Mutating an antibody Fv against the PLAT domain of Clostridium novyi phospholipase C

Target PLAT domain: NGLMVVIKTANEIAAGTDDYVYFGIERKDGTVQEWTLDNPGNDFEANQEDTYILKIKKPSIKFSDINRMWIRKANFTPVSDDWKVKGIKVIADGSVQYEKQINKWIHGNEKYYIN

Starting Fv: VH: QVQLVQSGAEVKKPGSSVKVSCKASGGTFTRYLDHWVRQAPGQGLEWMGGIIAIRGKTDYNQRFKGRVTITADESTSTAYMELSSLRSEDTAVYYCARLIVDKKEIKLDEYWGQGTLVTVSS VL: DIVMTQTPLSLSVTPGQPASISCRSSQSLYIEGVPQKLHWYLQKPGQSPQLLIYFASNRASGVPDRFSGSGSGTDFTLKISRVEAEDVGVYYCMQHLEIPATFGQGTKLEIK

Backbone model:
Amino acid sequence: NGLMVVIKTANEIAAGTDDYVYFGIERKDGTVQEWTLDNPGNDFEANQEDTYILKIKKPSIKFSDINRMWIRKANFTPVSDDWKVKGIKVIADGSVQYEKQINKWIHGNEKYYIN
Amino acid sequence: QVQLVQSGAEVKKPGSSVKVSCKASGGTFTRYLDHWVRQAPGQGLEWMGGIIAIRGKTDYNQRFKGRVTITADESTSTAYMELSSLRSEDTAVYYCARLIVDKKEIKLDEYWGQGTLVTVSS
Amino acid sequence: DIVMTQTPLSLSVTPGQPASISCRSSQSLYIEGVPQKLHWYLQKPGQSPQLLIYFASNRASGVPDRFSGSGSGTDFTLKISRVEAEDVGVYYCMQHLEIPATFGQGTKLEIK
């Protein structure tokens, strides 16, 4: 009973990032939660698909409880390691609930709403 | 022991360009960024811009209005900063610095070149 | 641009005494879950700057433990517990939360 996100980095030279990347939700009751997306190894390399299992604080969540979703990047160094996101899948309640092709560069500390 | 060695001092006329090199040696670097900082005589430090060489990503201080171009040659471990349309107020010592990063350990090391004096005078 | 304001601009200290330098940013450098992007540098007379403290509170390699950094949000402090003659120089704070990175004006530390 949790969220899983699958994010694909674009298949272009230098599309990946070593900056911080987060996934966030706002629930219909207005509560917000954000997760650092960090698996062992190198995350968000060009043409790479990364899967994150997101631990939900209580109360548990159904996908229908979610109002807004976003990805956010934060610079690690004085130069933005810009990231081109191909797309994202959001898996909840046992199946893919949302899928979006994005195909956009995320610069600096930008927040990108996927819905 | 990591060392950054910059090219020598230059005297330039207004309206010309200068290109300063910065060669790193004494280490093996997998995750790093080079950035440039200048210091006018008797003044503080001013960030000019930087480059993530492996990905070719650059950012610049917009105060220079596109007069700064930063490039890198990974094969020689050398970064370059070119400043065009020089003015007398560009007289300064120009420093390169290499920031070596480990995001997983949240650790930074940074090494600075010796500085390059650029004098702009007619 | 984020403006970094240091106080004092000049500091004269008897050897063995503590010193404290303040750095204030024009906007908060705090992001939940992200190290605060505030660093301290020392430029000794005639030398290039050198990193002292990174991410507000971490000592760089080779920096003596008499140097410490603290603070969060908009207010940051560099402390030297016992000033030594080799600590003479100009201290700068720098933020890189937003581009461009910006430095404070510098604080000149001298020995009485």

The site consisted mostly of target loops. A largely nonpolar stretch, F76, T77, P78 and V79, lay alongside Y20, Y22 and many acidic residues, including D18, D38, D43, E45, D81 and D82.

H: and L: mark the antibody's heavy and light chains, and unprefixed residues are the target's. Numbering is sequential along each chain. All structures and binding outcomes here came from computation, not measurement. Each step mutated the incumbent, the best design so far.

1. H:V101P changed a CDR-H3 valine that rested against F76. On this prediction, the mutation made binding stronger, and the variant became the incumbent. Proline kept F76 and also reached T77, while H:L108 settled onto F76 and H:R31 formed a salt bridge with E45. The ring may have steadied the loop against the nonpolar stretch.

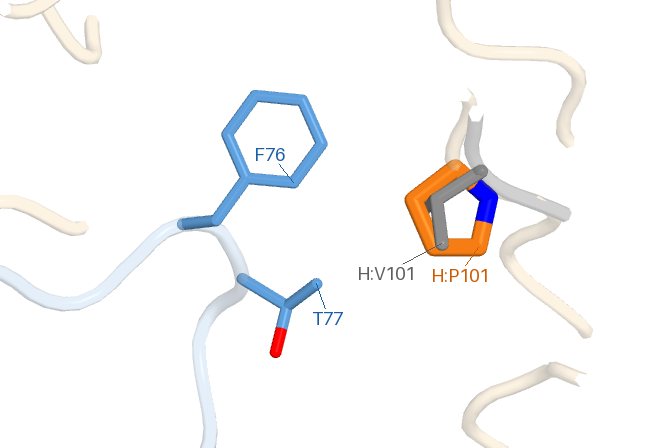
H:V101P beside F76 and T77, with the old side chain gray, the new one orange and target residues blue. These views use one predicted model apiece and draw its polar contacts as dashes; the text goes by what most predictions agree on, which may be fewer bonds.

2. H:D59Q replaced a CDR-H2 aspartate that touched V79 and hydrogen-bonded to the S80 backbone. The predicted consequence was weakened binding, so the aspartate stayed. Glutamine still met V79 but lost the S80 bond, suggesting that a short, charged acceptor suited this spot better than a longer, neutral amide.

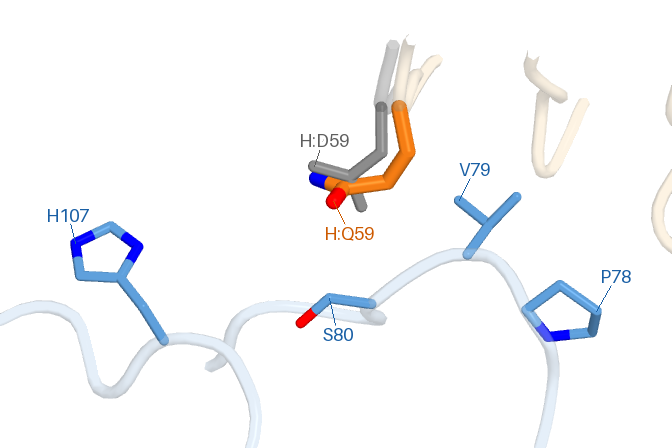
H:D59Q near P78, V79 and S80.

3. H:K103W altered a CDR-H3 lysine that bonded to the D18 and D19 backbones and lay against D18, Y20 and F76. The variant was no different from the incumbent in modelled binding and was dropped. Tryptophan kept the packing and the D18 bond, lost D19, and bonded to Y20 through its own backbone, apparently an even trade.

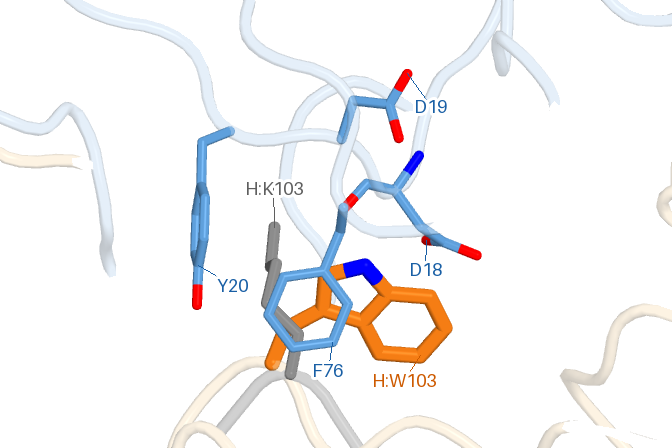
H:K103W among D18, D19, Y20 and F76.

4. L:E98N removed the charge from a CDR-L3 residue with no lasting target contact. The model suggested no effect on recognition, and the incumbent stood. Asparagine only grazed N109, so the position probably lay too far out to matter much.

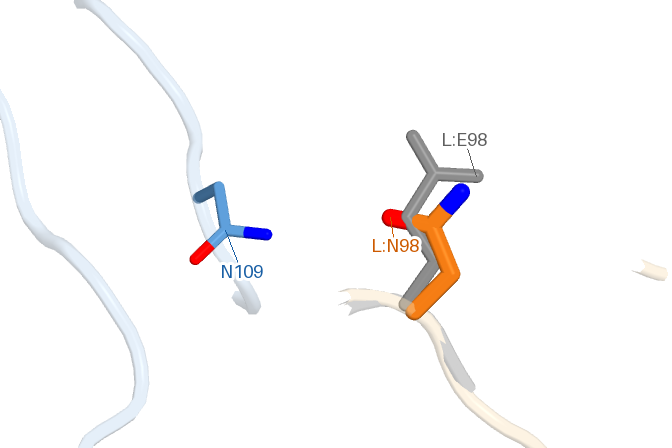
L:E98N near N109.

5. L:V34N put an amide in place of a CDR-L1 valine that leaned on Y22. For predicted binding it was inconsequential, and it was not kept. Asparagine hydrogen-bonded to Y22, plausibly making up for the lost nonpolar contact.

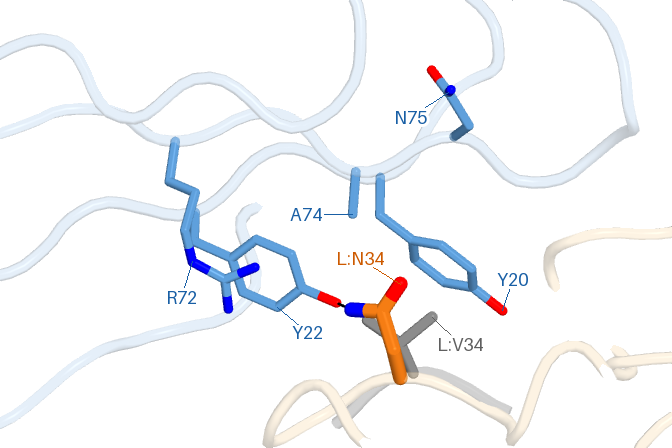
L:V34N with Y20, Y22 and A74.

6. H:K103P returned to the lysine spanning D18, D19, Y20 and F76. The computed change in binding was a decrease, and lysine remained. Proline touched F76 and made a backbone bond to Y20, but gave up D18, D19 and the packing on Y20. It was probably too short to cover the surface that lysine and tryptophan both reached.

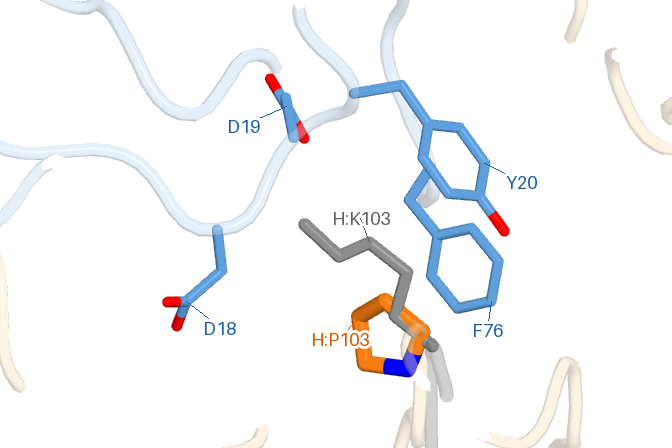
H:K103P among D18, D19, Y20 and F76.

7. H:R31H + H:K57H + H:L108V changed every heavy-chain CDR. H:R31 had paired with D18 and E45, H:K57 had paired with D81 and bonded to the A14, G16 and D82 backbones, and H:L108 had touched F76. On this prediction, binding was no different, and the set was discarded. H:H31 hydrogen-bonded to D18, H:H57 kept the A14 and D82 bonds and met W105, and H:V108 lost contact. The histidines' contacts may have offset the missing salt bridges.

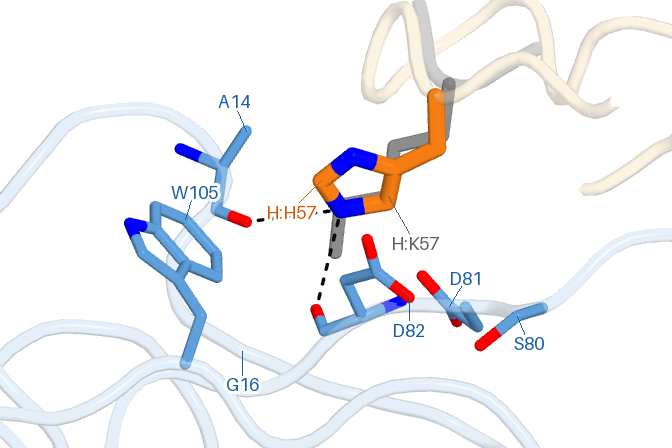
H:K57H with A14, D81, D82 and W105.

8. H:I106V + L:V34T + L:L97A altered a CDR-H3 isoleucine that brushed Y20, the valine on Y22, and a CDR-L3 leucine whose backbone bonded to N109. The predicted consequence was strengthened binding, and all three entered the incumbent. H:V106 made no stable contact, L:T34 lay against Y20, and L:A97 kept the N109 bond. The L:E32 backbone also bonded to R72. Smaller side chains may have let the loops settle, but this step could not credit any single mutation.

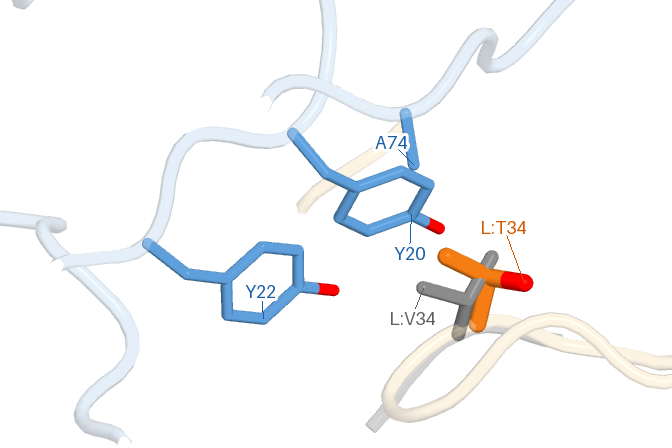
L:V34T with Y20, Y22 and A74.

9. H:L99M lengthened a CDR-H3 residue that sat against T77. The variant was a weaker predicted binder than the incumbent and was set aside. Methionine reached both T77 and P78, but H:P101 lost T77 and H:K104 lost its salt bridge with D38. The longer chain may have gained its contact by displacing the rest of the loop.

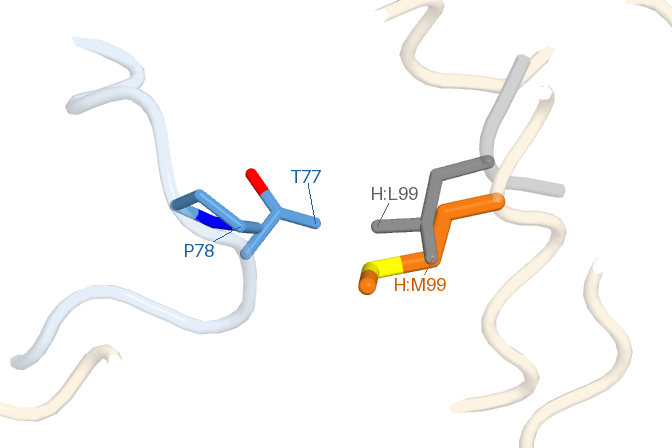
H:L99M beside T77 and P78.

10. H:K57L + H:K103L + L:E32W replaced both lysines that bonded to backbone around A14, D18 and D82, plus a CDR-L1 glutamate that bonded to R72 through its backbone and sat near the like-charged E34. The model suggested that this hindered recognition, and none was kept. L:W32 retained the R72 bond and covered Y22 and E34, while the leucines packed without hydrogen bonding. Losing positive donors against an acidic surface was a plausible cause, though the effects were not separated.

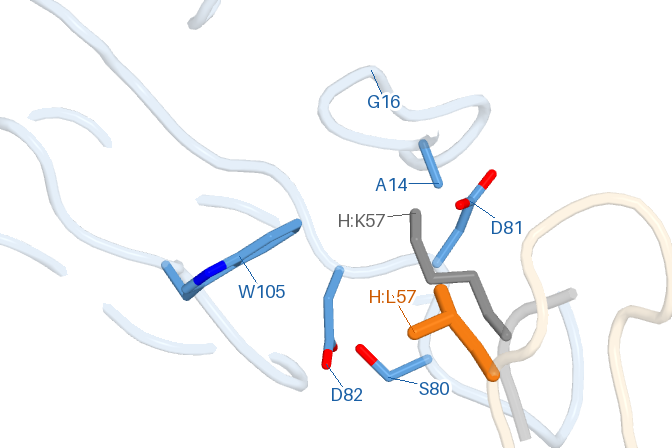
H:K57L with A14, G16, D81 and D82.

11. L:H96Y enlarged a CDR-L3 ring that contacted T77 and P78. For computed binding it was inconsequential, so histidine stayed. Tyrosine held those contacts, packed against F76 and bonded to its backbone. The contacts did not explain why these additions brought no gain.

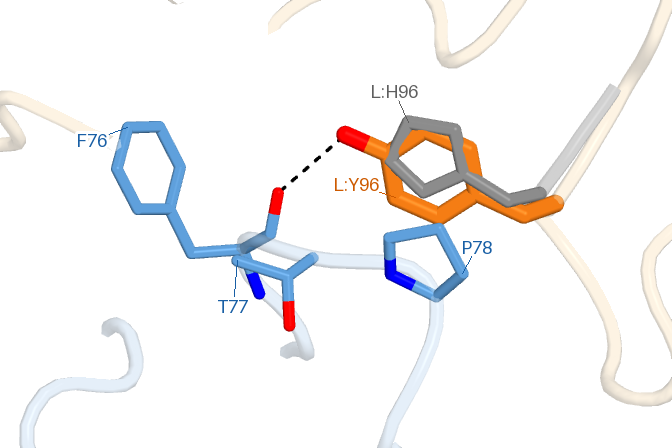
L:H96Y beside F76, T77 and P78.

12. H:T58V exchanged a hydroxyl for a methyl on a CDR-H2 residue that only skimmed V79. The predicted change in binding was a slight decrease, and threonine was retained. Valine touched V79 just as lightly, so the interface offered no clear explanation. The hydroxyl may have helped support the antibody's own loop.

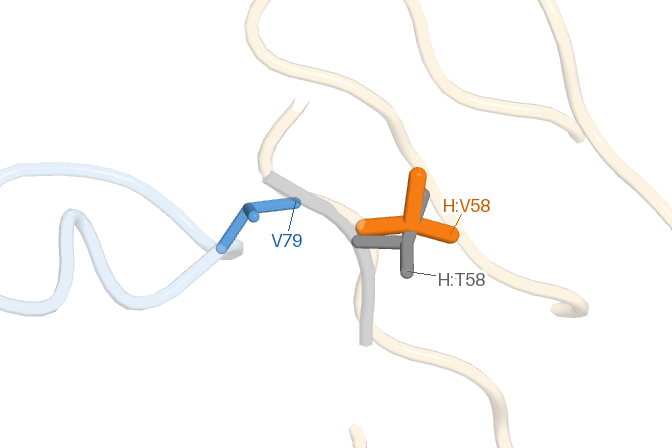
H:T58V near V79.

13. H:R55N shortened a CDR-H2 arginine that lay along A14, G16 and T17 and formed salt bridges with D18 and D81. On this prediction, binding was about the same, and arginine stayed. Asparagine hydrogen-bonded to D81, while H:R31 switched from E45 to D81. Together these may have compensated for the loss.

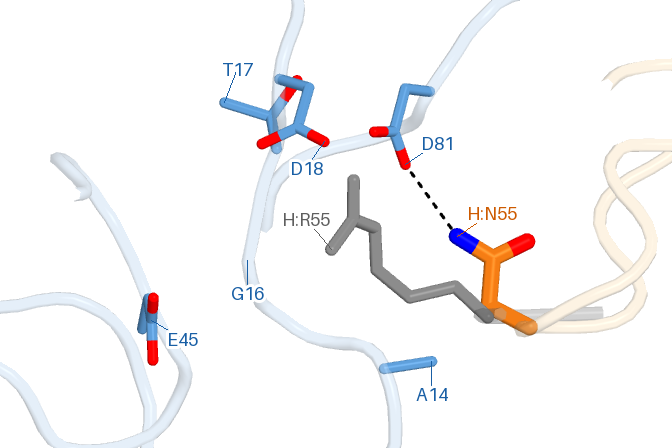
H:R55N with A14, G16, T17, D18 and D81.

14. H:D59E + H:P101I + H:D102V changed the aspartate at V79 and S80, the proline on F76 and T77, and a CDR-H3 aspartate at the edge of F76. The predicted consequence was preserved binding, and the incumbent stood. H:E59 lost the S80 bond, H:I101 added contact with D18, H:V102 stayed peripheral, and H:K103 lost its backbone bonds. Since glutamine at H:59 had also lost S80, either the retained charge helped here or the other mutations masked a cost.

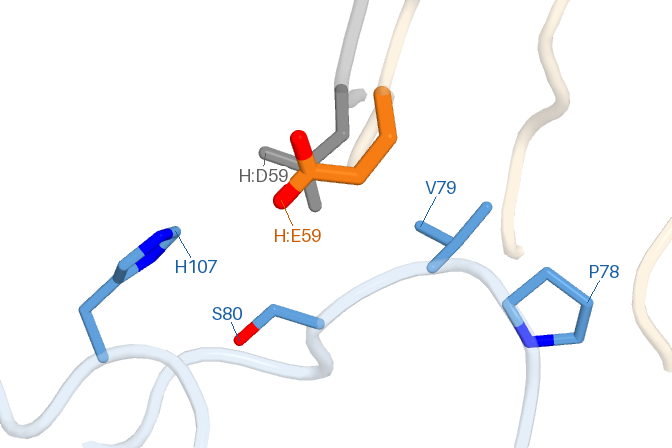
H:D59E near P78, V79 and S80.

15. L:A97Q placed a longer, polar side chain where alanine bonded to N109 through its backbone. The variant was probably a weaker binder than the incumbent in the model, and was not adopted. The N109 bond survived, but the backbone bonds from L:E32 to R72 and L:G33 to Y22 disappeared, hinting that the added bulk disturbed CDR-L1.

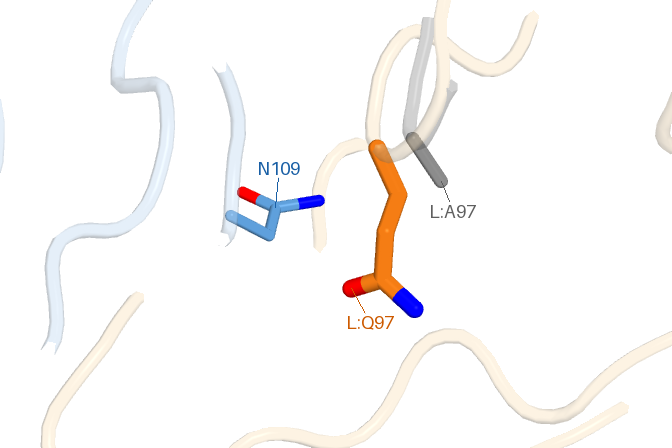
L:A97Q near N109.

16. L:A97F put an aromatic ring at the same position beside N109. The model suggested that it hindered recognition, so alanine remained. Again the N109 bond persisted and the same CDR-L1 bonds vanished. Similar losses with polar and nonpolar replacements pointed to size as the likely problem.

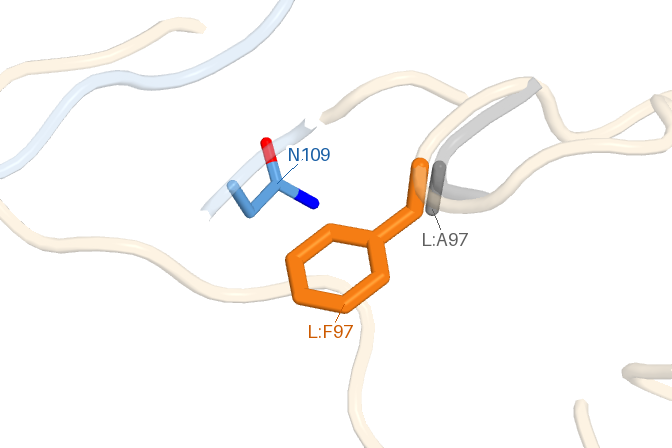
L:A97F near N109.

17. L:K37A trimmed a CDR-L1 lysine that bonded to the N75 backbone and rested on F76. For predicted binding it was beneficial, and it joined the incumbent. Alanine made no lasting contact. Elsewhere, H:K57 left A14 and G16 for the S80 backbone and a salt bridge with D82, and H:K103 added packing on D19. Perhaps stripping water from a charge beside F76 had cost more than its hydrogen bond repaid.

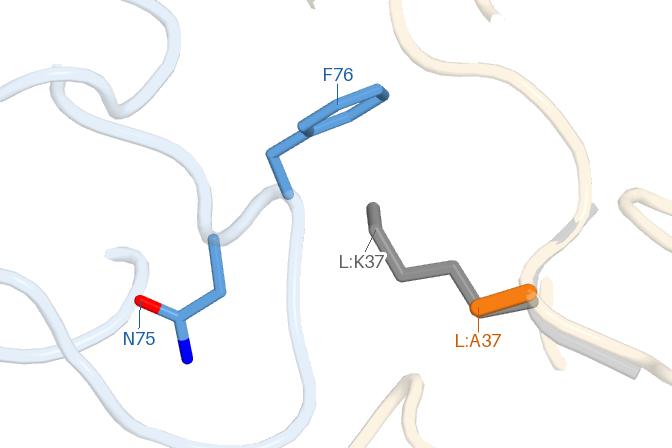
L:K37A beside N75 and F76.

18. L:I31H changed a CDR-L1 isoleucine in glancing contact with R72, A74 and N109. The computed change in binding was negligible, and isoleucine stayed. Histidine found no steady partner, consistent with a side chain that contributed little either way.

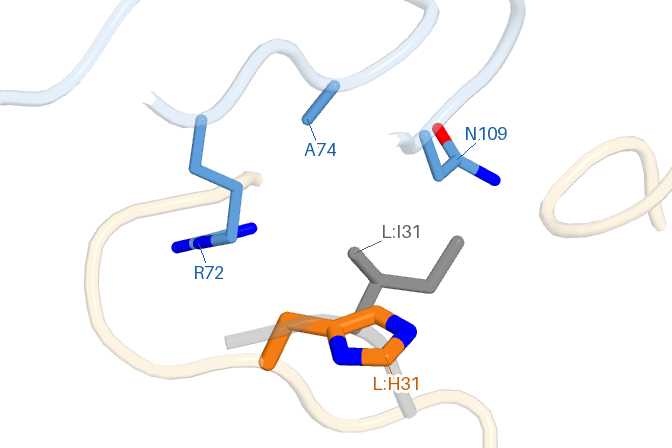
L:I31H near R72, A74 and N109.

19. H:R55T revisited the arginine, which now lay against A14, G16 and D81, bonded to the G16 backbone and paired with D18 and D81. On this prediction, the mutation made binding weaker, and it was dropped. Threonine touched only A14. H:R31 again moved to D81, so the difference from asparagine may have been threonine's failure to reach D81 itself, although the incumbent had also changed in between.

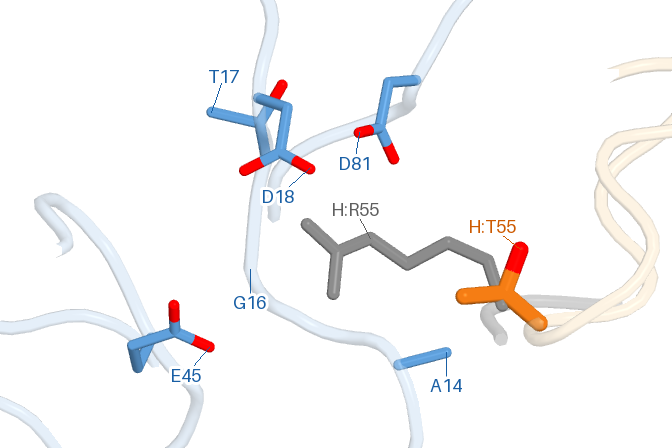
H:R55T with A14, G16, D18 and D81.

The best design was the incumbent from step 17, carrying H:V101P + H:I106V + L:V34T + L:K37A + L:L97A. It was predicted to bind far better than the starting Fv, and its interface was modelled with confidence.

Final Fv: VH: QVQLVQSGAEVKKPGSSVKVSCKASGGTFTRYLDHWVRQAPGQGLEWMGGIIAIRGKTDYNQRFKGRVTITADESTSTAYMELSSLRSEDTAVYYCARLIPDKKEVKLDEYWGQGTLVTVSS VL: DIVMTQTPLSLSVTPGQPASISCRSSQSLYIEGTPQALHWYLQKPGQSPQLLIYFASNRASGVPDRFSGSGSGTDFTLKISRVEAEDVGVYYCMQHAEIPATFGQGTKLEIK

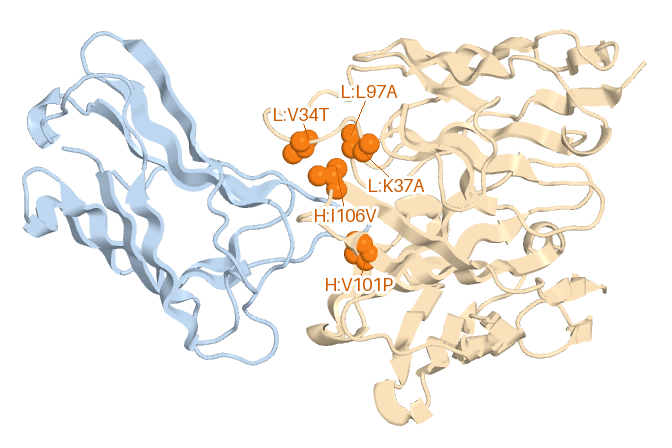
The final complex, with the target pale blue, the Fv pale orange and the mutated side chains as orange spheres.

The predictions favored close packing around the target's F76 to V79 stretch, mostly by nonpolar or ring side chains. H:P101, H:L108 and L:F55 met F76, H:L99 and L:H96 covered T77 and P78, H:W47 met P78, and H:L33 and H:I52 held V79. Extra contact here was no guarantee of a gain, as methionine at H:99 and tyrosine at L:96 showed.

Around that core, they favored positive charges or hydrogen-bond donors facing the acidic loops, supplied by H:R31, H:R55, H:K57, H:K103 and the never-mutated H:K104. Reach and hydrogen bonding seemed to matter more than charge alone, since asparagine was tolerated at H:55 and tryptophan at H:103. Aspartate suited H:59, opposite the S80 backbone. In the light chain, they favored alanine at L:37 and L:97, with CDR-L1 meeting R72 and Y22 through its backbone and Y20 through L:T34 and L:P35.

On the same predictions, the things to avoid were bulk at L:97, lysine at L:37, methionine at H:99, glutamine at H:59, threonine at H:55, proline at H:103, and making H:57, H:103 and L:32 hydrophobic together.